The target is a BlaI/MecI/CopY family transcriptional regulator from unclassified Candidatus Bathyarchaeota, possibly a single domain of it.

Target sequence: MCTLKLGDKNMTLTIDTAEEGFEMVLKDYQELALRYLWRLDGEGASSRDVWMQVNEDLKGGRSISRASIINFLNDMVDEGVLSYTETTGKGGHRRIYSAKYNEAEYKQYIARTVLKNLLRDFPDATRTVLKQVE

Starting minibinder sequence: NQLKKDFLEILEQAYNSGFGDKKALNLEQFLADEDPELSGASEKVKSIFDQIVSKFKIAKDKKISEEKRKKLFEEMKSLISEFADELEKQ

Here is the predicted structure of the unmutated complex.
């Protein structure tokens, strides 16, 4: 597992190269959460809304805790992948999450994050390999 | 009771972090989502919830001792169990 940070934002993207597609960077429930938010097209959802939809999509295979959903959503805010608005209530602040990127833009975010850090730390090796891929 | 399990898990994460800003925020958001006023719950349920919120606000205070923070944590666990049980009865 490789952990990459993007500049001063302390954003962490972890890649498992043994997996394929979005599973390289997301657990199954996390992909379901992002796909739900992408479908809302900026309308927004609370963590409870996301939690309900993810567990419905898993259809009894297993359940995902509220803590896992909330942690993921707030990690994605810290990474700049999600944004939120707040409402205020007796119990505290309630975040309403929305996607900053659609699916295609999220793929670009992954590619940009990985390549930018590889070019920073292994510039010659990275440029050599990029010539071979093309 | 899934609510009880989720609530206790989020509280435990907050406690283990020393109610650090990130984990305290997660608990605050959970409290906002589970506010019994949103569901029209009984006055008993609302009263238990208000006690949880009150203790959470004290536990976030960085000046309290670890002993007092642990006591608040144990009290909140008990209140959360009561909260979830009373909600299930409705």
């Amino acid at each position: 597992m490789c952990t990459l940070k993007l500049g001063d934002k302390n954003m962490t993207l972890t890649i498992d190269t043994a997996e394929e597609g979005f599973e390289m960077v997301l657990k199954d429930y996390q992909e379901l959460a992002l796909r739900y938010l992408w479908r809302l097209d900026g309308e927004g959802a609370s963590s409870r809304d996301v939690w309900m939809q993810v567990n419905e999509d898993l259809k009894g295979g297993r359940s995902i805790s509220r803590a896992s959903i909330i942690n993921f959503l707030n990690d994605m805010v810290d990474e700049g992948v999600l944004s939120y608005t707040e409402t205020t209530g007796k119990g505290g602040h309630r975040r309403i999450y929305s996607a900053k990127y659609n699916e295609a833009e999220y793929k670009q975010y992954i590619a940009r994050t990985v390549l930018k850090n590889l070019l920073r730390d292994f510039p010659d090796a990275t440029r050599t390999v990029l010539k071979q891929v093309e | 009771n899934q609510l009880k399990k989720d609530f206790l898990e989020i509280l435990e994460q907050a406690y283990n972090s020393g109610f650090g800003d990130k984990k305290a925020l997660n608990l605050e958001q959970f409290l906002a989502d589970e506010d019994p006023e949103l569901s029209g719950a009984s006055e008993k349920v609302k009263s238990i919830f208000d006690q949880i919120v009150s203790k959470f606000k004290i536990a976030k205070d960085k000046k309290i001792s670890e002993e007092k923070r642990k006591k608040l944590f144990e009290e909140m666990k008990s209140l959360i169990s009561e909260f979830a049980d009373e909600l299930e009865k409705q």

All structures and binding outcomes here are computed rather than measured.

Q: Trial 1 is D6E/I10Y, in the binder's first helix. Asp6 packs against the target's Arg66, and Ile10 against Arg66 and Ala67. Is predicted binding tighter or looser than for the starting design, which is the first reference?

A: Much looser, so the reference stays. The model cannot place the variant reliably, leaving no new contacts to read. A tyrosine ring may be too bulky beside the target helix, but the longer acid at position 6 could also be responsible.

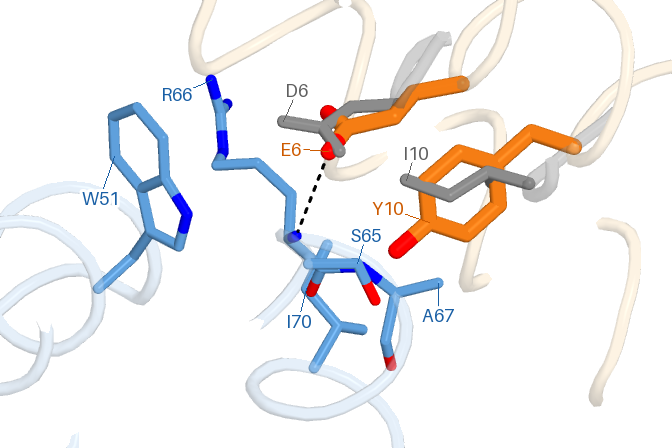
D6E/I10Y near the target's Trp51, Arg66 and Ala67, with old side chains in gray, new ones in orange and target residues in blue. Throughout, dashed lines are the polar contacts of just the one model drawn; the text goes by what most predictions agree on, which may be fewer bonds.

Q: Trial 2 is L31K/E37Q, in the second helix. The binder's Leu31 rests on the target's Gly91, while Glu37 only grazes Lys90. Does this variant lose predicted affinity?

A: Yes, a great deal, and both mutations are dropped. Again no dependable pose emerges. Adding a positive charge and removing a negative one plausibly suits this arginine- and lysine-rich surface poorly, though the two effects cannot be separated.

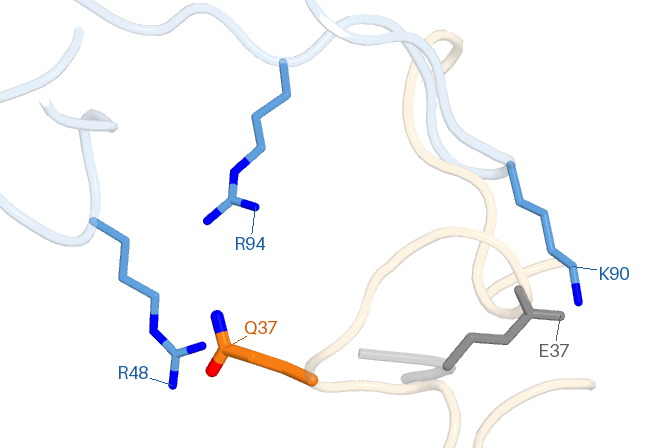
E37Q with the target's Arg48, Lys90 and Arg94, the variant overlaid on the earlier design's pose.

Q: Trial 3 is E28R. The binder's Glu28, in the second helix, packs on the target's Gly92 and hydrogen-bonds to the backbone of His93. Could reversing its charge boost predicted binding?

A: No, predicted binding stays about level, and Glu28 remains. Arg28 keeps the backbone bond, packs along the target's Gly91 to His93 and forms a salt bridge with Glu86. However, it also sits near the like-charged Arg95, and the binder's Gln29 loses its hydrogen bonds to Asn74 and Tyr97. The gains and costs may cancel.

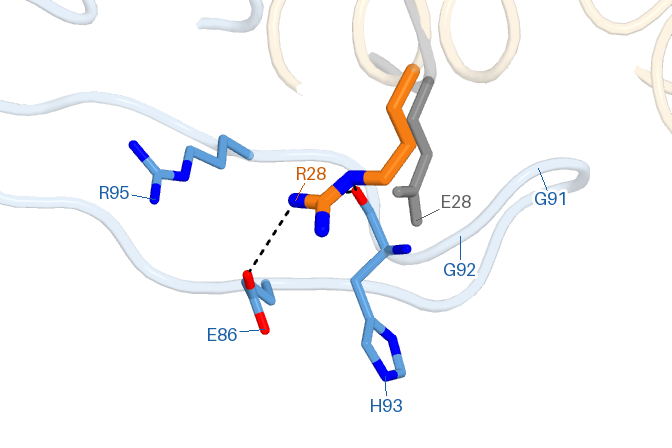
E28R beside the target's Glu86, Gly91, Gly92, His93 and Arg95.

Q: Trial 4 is Q2R. Near the start of the first helix, the binder's Gln2 just brushes the target's Trp51 and Ser63. Would the variant be expected to bind better or worse than the reference?

A: Far better, and it becomes the reference. Arg2 packs on Trp51, and its long side chain may cover the aromatic ring better than glutamine does. Farther away, the binder's Gln29 trades its bonds to Asn74 and Tyr97 for bonds to the backbone of His93 and Arg95, and packs on Ile70. The predicted gain may therefore not be purely local.

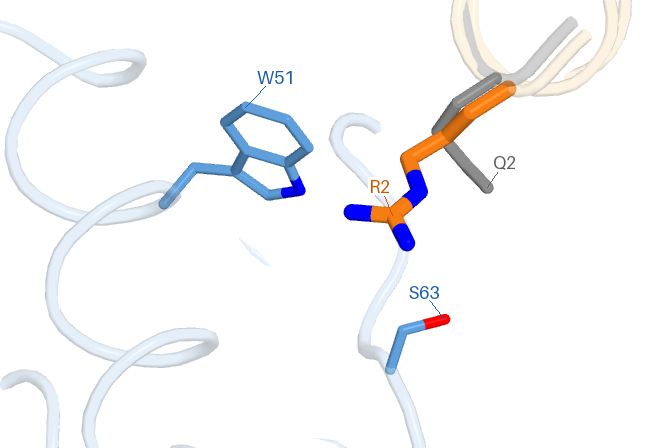
Q2R next to the target's Trp51 and Ser63.

Q: Trial 5 is E37D/D50K. The binder's Glu37 lies at the edge of contact with the target's Lys90, and Asp50, in the third helix, forms a salt bridge with that lysine. What is the predicted consequence for binding?

A: Greatly reduced binding in the model, so neither mutation is kept. Asp37 pairs with the target's Arg48, but Lys50 puts a positive charge beside Lys90. That lysine also loses its salt bridge with the binder's Asp35 and its packing with Phe49. Repulsion is a likely contributor, although the shorter acid at position 37 may cost something too.

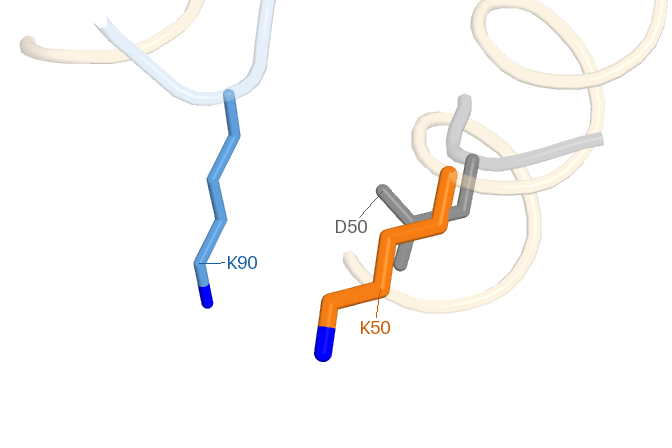
D50K beside the target's Lys90.

Q: Trial 6 is D33Y. In the second helix, the binder's Asp33 hydrogen-bonds to the target's Ser47 and the backbone of Arg48, packs on Arg48, and forms salt bridges with Arg66 and Arg94. Is computed binding tighter or looser afterward?

A: Far looser, and Asp33 stays. The variant has no trustworthy modelled pose. A small carboxylate suits a site lined with hydrogen-bond donors and positive charges, whereas a large neutral ring probably neither fits nor satisfies them.

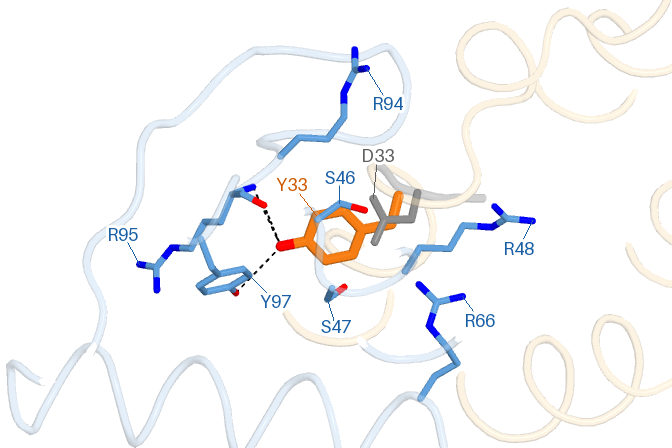
D33Y among the target's Ser47, Arg48, Arg66 and Arg94.

Q: Trial 7 is D6M/D50P. The binder's Asp6 lies against the target's Arg66, and Asp50 pairs with Lys90. Does the variant lose affinity in the model?

A: Yes, predicted affinity falls sharply, and the reference is unchanged. The complex is too uncertain for its contacts to be read. Both mutations remove an acid beside a basic target residue, and proline may also distort the third helix, so either could explain the result.

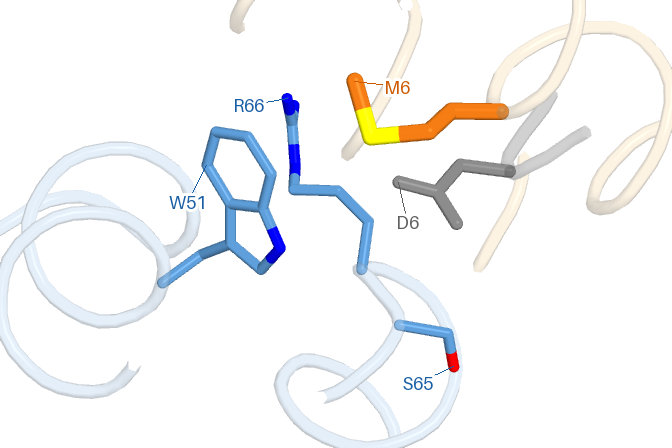
D6M near the target's Trp51, Ser65 and Arg66.

Q: Trial 8 is K22M. The binder's Lys22, in the second helix, forms salt bridges with the target's Asp75 and Asp78. Could methionine here boost predicted binding?

A: No, it reduces predicted binding, and Lys22 is retained. Met22 finds no lasting partner on the target. Among other shifts, the binder's Asp33 loses its salt bridge with Arg66. This patch of the target is acidic, so the missing positive charge is the likely cause.

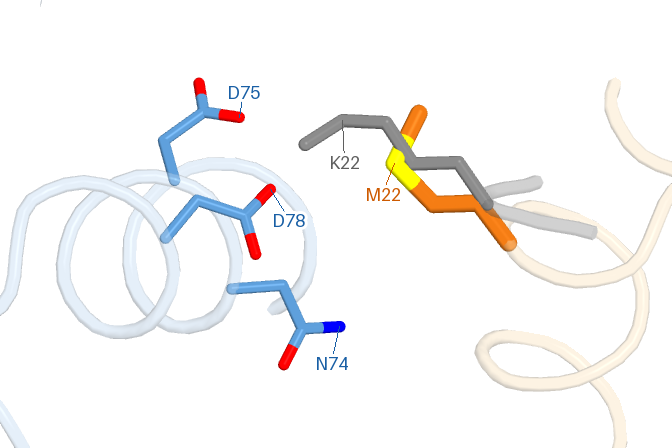
K22M opposite the target's Asn74, Asp75 and Asp78.

Q: Trial 9 is L31I/S54E. In the reference, the binder's Leu31 only skims the target's Gly91, and Ser54, in the third helix, makes no consistent contact. Should the variant bind better or worse in the model?

A: Better, and both mutations enter the reference. Their own contacts do not explain this, since Ile31 still only skims Gly91 and Glu54 has no stable partner. Elsewhere, the binder's Glu37 gains a salt bridge with Arg48, while Asp33 gains a bond to the backbone of Ser47 and loses its bridge to Arg66. A small shift in seating, or extra negative charge near a basic surface, might be responsible.

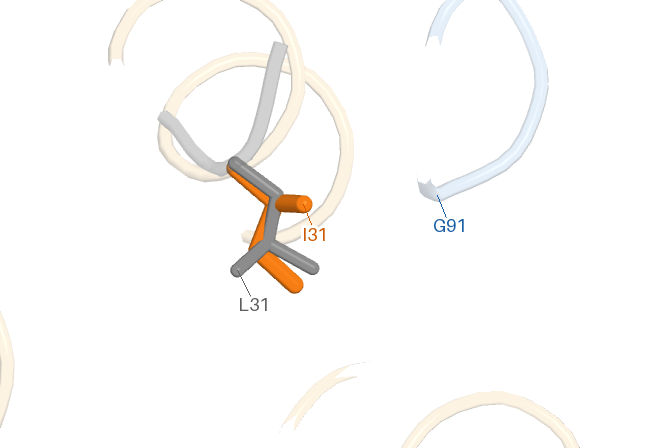
L31I beside the target's Gly91.

Q: Trial 10 is D33E/F49Y. The binder's Asp33 hydrogen-bonds to the target's Ser47 and Arg48 and pairs with Arg94, while Phe49, in the third helix, packs on Lys90. How does predicted binding change?

A: It is reduced, and the pair is discarded. Tyr49 still packs on Lys90. Glu33 keeps the hydrogen bonds but forms its salt bridge with Arg66 instead of Arg94, and the binder's Gln29 lets go of the backbone of His93 and Arg95. The longer acid may nudge the helix out of position, though an effect of the tyrosine is not excluded.

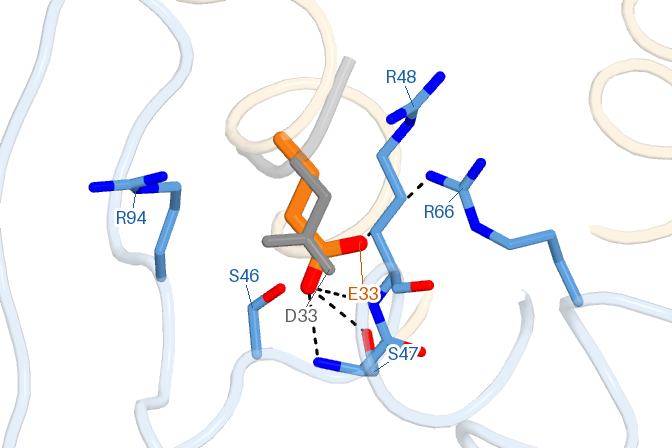
D33E among the target's Ser46, Ser47, Arg48, Arg66 and Arg94.

Q: Trial 11 is R2K/E37D. In the current reference, the binder's Arg2 hydrogen-bonds to the backbone of the target's Ile64, and Glu37 packs and pairs with Arg48. Is the prediction for tighter or looser binding?

A: Much looser, so the reference holds. Lys2 packs on Trp51 without the backbone bond. Asp37 keeps the salt bridge but not the packing, and the binder's Asp35 loses its bridge to Lys90. That bridge also disappeared in trial 5, which casts suspicion on the shared E37D without isolating it.

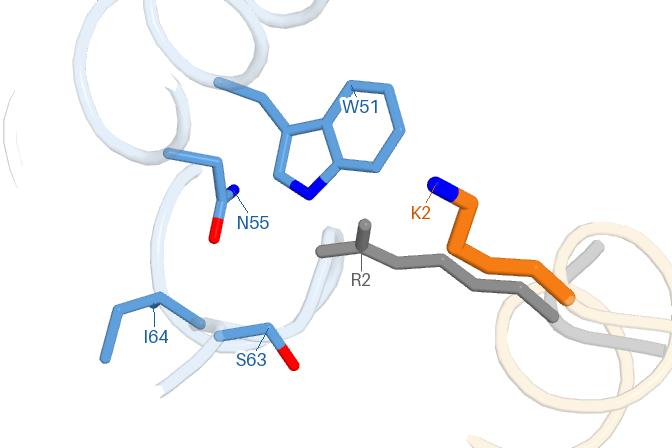
R2K near the target's Trp51, Asn55, Ser63 and Ile64.

Q: Trial 12 is A32V/D35N, in the second helix. The binder's Ala32 packs on the target's Arg94, and Asp35 both packs and forms a salt bridge with Lys90. Is any predicted affinity lost?

A: No, predicted affinity is about the same, and the reference is kept. Val32 extends the packing to the target's Gly89 and His93, while Asn35 touches Lys90 without the charge pairing. Added packing may offset the lost salt bridge, or neither change may matter much.

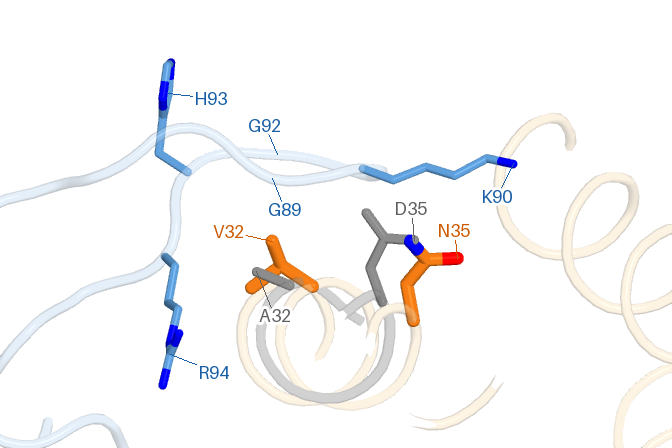
A32V/D35N along the target's Gly89, Lys90, His93 and Arg94.

Q: Trial 13 is K23M/E28Q, also in the second helix. The binder's Lys23 hydrogen-bonds to the target's Asn71, and Glu28 packs on Gly91 and Gly92 and bonds to the backbone of His93. Could these neutral replacements boost predicted binding?

A: Yes, predicted binding improves, and this variant is the new reference. Met23 hardly reaches Asn71, while Gln28 keeps the contacts of glutamate, which need no charge. The binder's Ile31 now packs on Lys90, and Phe56 on Gly91. A snugger fit around this target loop may account for the gain, but neither mutation can be credited alone.

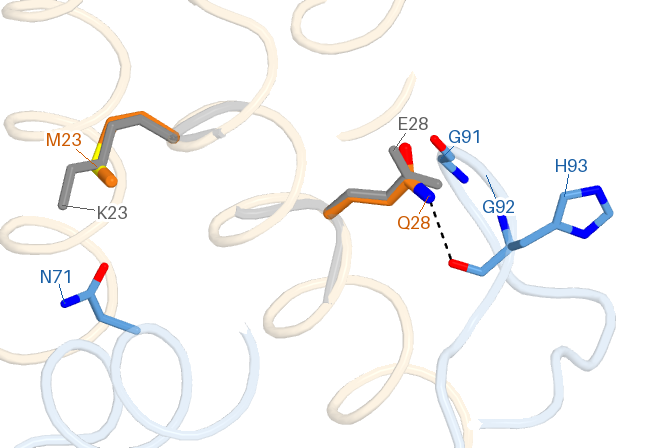
K23M/E28Q with the target's Asn71, Gly91, Gly92 and His93.

Q: Trial 14 is E9P/Q28H. The binder's Glu9, in the first helix, packs on the target's Ala67, and Gln28 lies on Gly91 and Gly92 while bonding to the backbone of His93. Is modelled binding better or worse than the reference?

A: Far worse, and neither mutation is carried forward. Pro9 loses touch with the target. His28 bonds to the backbone of Gly91 and His93, but the binder's Gln29 loses its bond to His93, and contacts from Ile31 and Asp35 to Lys90 are lost. Proline may disrupt the first helix, or the histidine ring may unsettle the target loop.

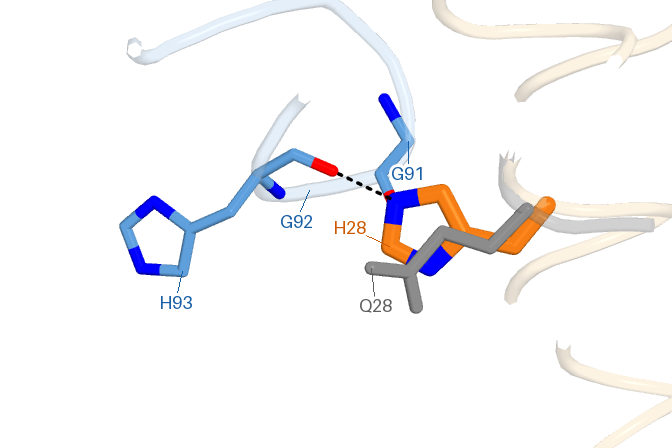
Q28H against the target's Gly91, Gly92 and His93.

Q: Trial 15 is R2L. The binder's Arg2 donates a hydrogen bond to the backbone of the target's Ile64. What does the model predict for binding?

A: Essentially unaltered binding in the model, and Arg2 remains. Leu2 makes only glancing contact with Trp51, so neither the charge nor the backbone bond appears essential. This points further toward E37D in trial 11, and the contacts leave the size of the gain in trial 4 unexplained.

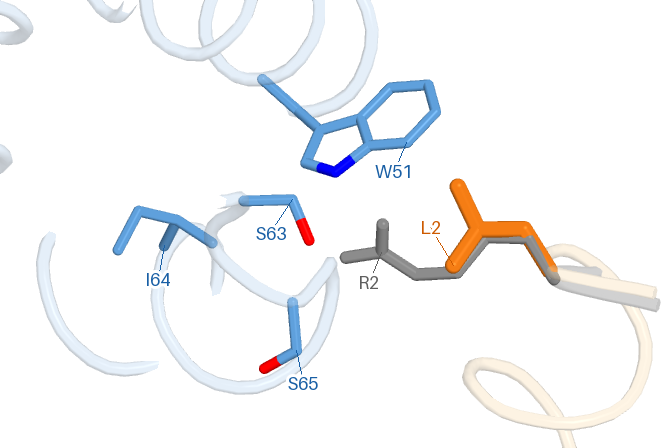
R2L near the target's Trp51, Ser63, Ile64 and Ser65.

Q: Trial 16 is N26L/E34D, in the second helix. The binder's Asn26 packs on the target's Ile70 and hydrogen-bonds to Asn71 and Asn74, while Glu34 forms salt bridges with Arg48 and Arg66. Is predicted binding tighter or looser?

A: Much looser, so both mutations are set aside. Asp34 keeps the salt bridges. Leu26 packs on Ala67 and Ile70 but cannot hydrogen-bond to the asparagines, and the binder's Lys22 loses its bridge to Asp75. The lost polar contacts are the likelier cause, although the shorter acid may also pull the helix out of place.

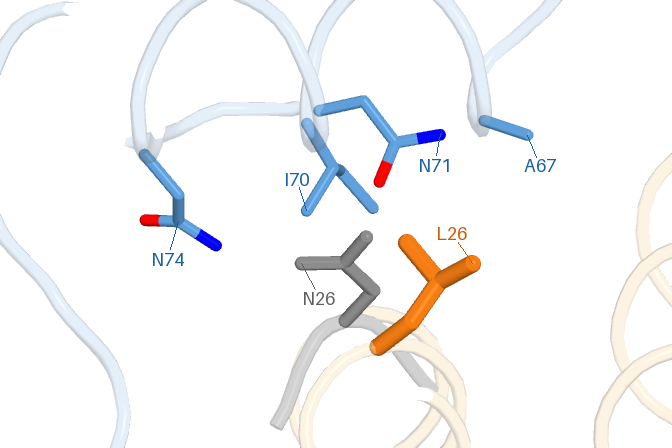
N26L beside the target's Ala67, Ile70, Asn71 and Asn74.

Q: Trial 17 is E34L/D35Q. The binder's Glu34 pairs with the target's Arg48 and Arg66, and Asp35 packs and pairs with Lys90. Does the variant lose computed affinity?

A: Yes, heavily, and the reference stands. Leu34 has no persistent target contact, and Gln35 only packs on Lys90. The binder's Ile31, Phe56 and Lys60 also lose their contacts with Lys90 and Gly91. Since a neutral residue at position 35 was tolerated in trial 12, albeit alongside A32V, losing Glu34 is probably the greater cost.

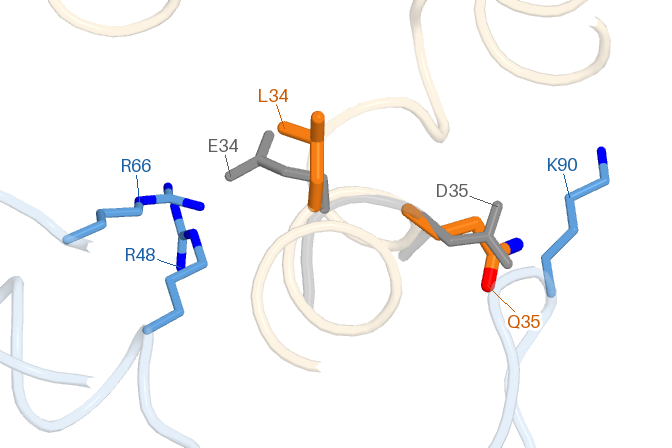
E34L/D35Q facing the target's Arg48, Arg66 and Lys90.

The best design overall is the one from trial 13, carrying Q2R/K23M/E28Q/L31I/S54E. It is predicted to bind far better than the starting design, with a confidently modelled interface.

Final sequence: NRLKKDFLEILEQAYNSGFGDKMALNLQQFIADEDPELSGASEKVKSIFDQIVEKFKIAKDKKISEEKRKKLFEEMKSLISEFADELEKQ

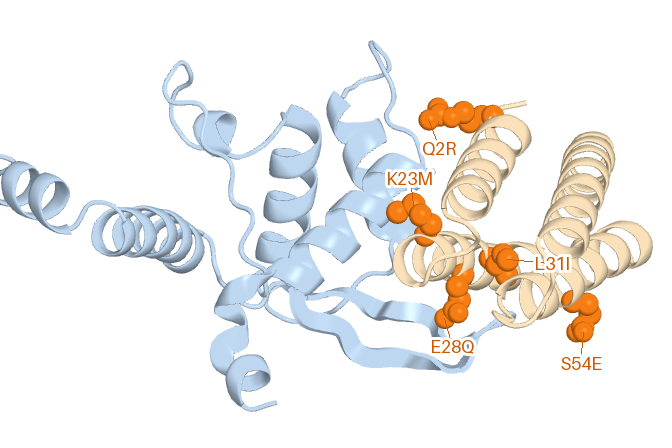
The whole final complex, with the target in pale blue, the binder in pale orange and side chains that differ from the start as orange spheres.

The predictions favor a binder whose second helix presents acids to the target's basic surface: a compact aspartate at position 33 for Ser47, Arg48 and Arg94, and glutamates at 34 and 37 for Arg48 and, from 34, Arg66. The same helix offers a lysine at 22 to the target's Asp75, an asparagine at 26 to Asn71 and Asn74, and glutamines at 28 and 29 to the exposed backbone around His93. The target's loop at Lys90 and Gly91 is held by the binder's nonpolar Ile31, Phe49 and Phe56, with Asp35 and Asp50 balancing the lysine's charge. At position 2, arginine is favored over glutamine, and leucine does about as well.

The predictions argue against a bulky ring at position 33 and against removing the charge at 22. Less certainly, because these mutations came in pairs, they also disfavor lysine at 31 or 50, shorter acids at 34 or 37, leucine at 26 or 34, prolines within the helices, and larger side chains at 6 and 10 beside the target's Arg66.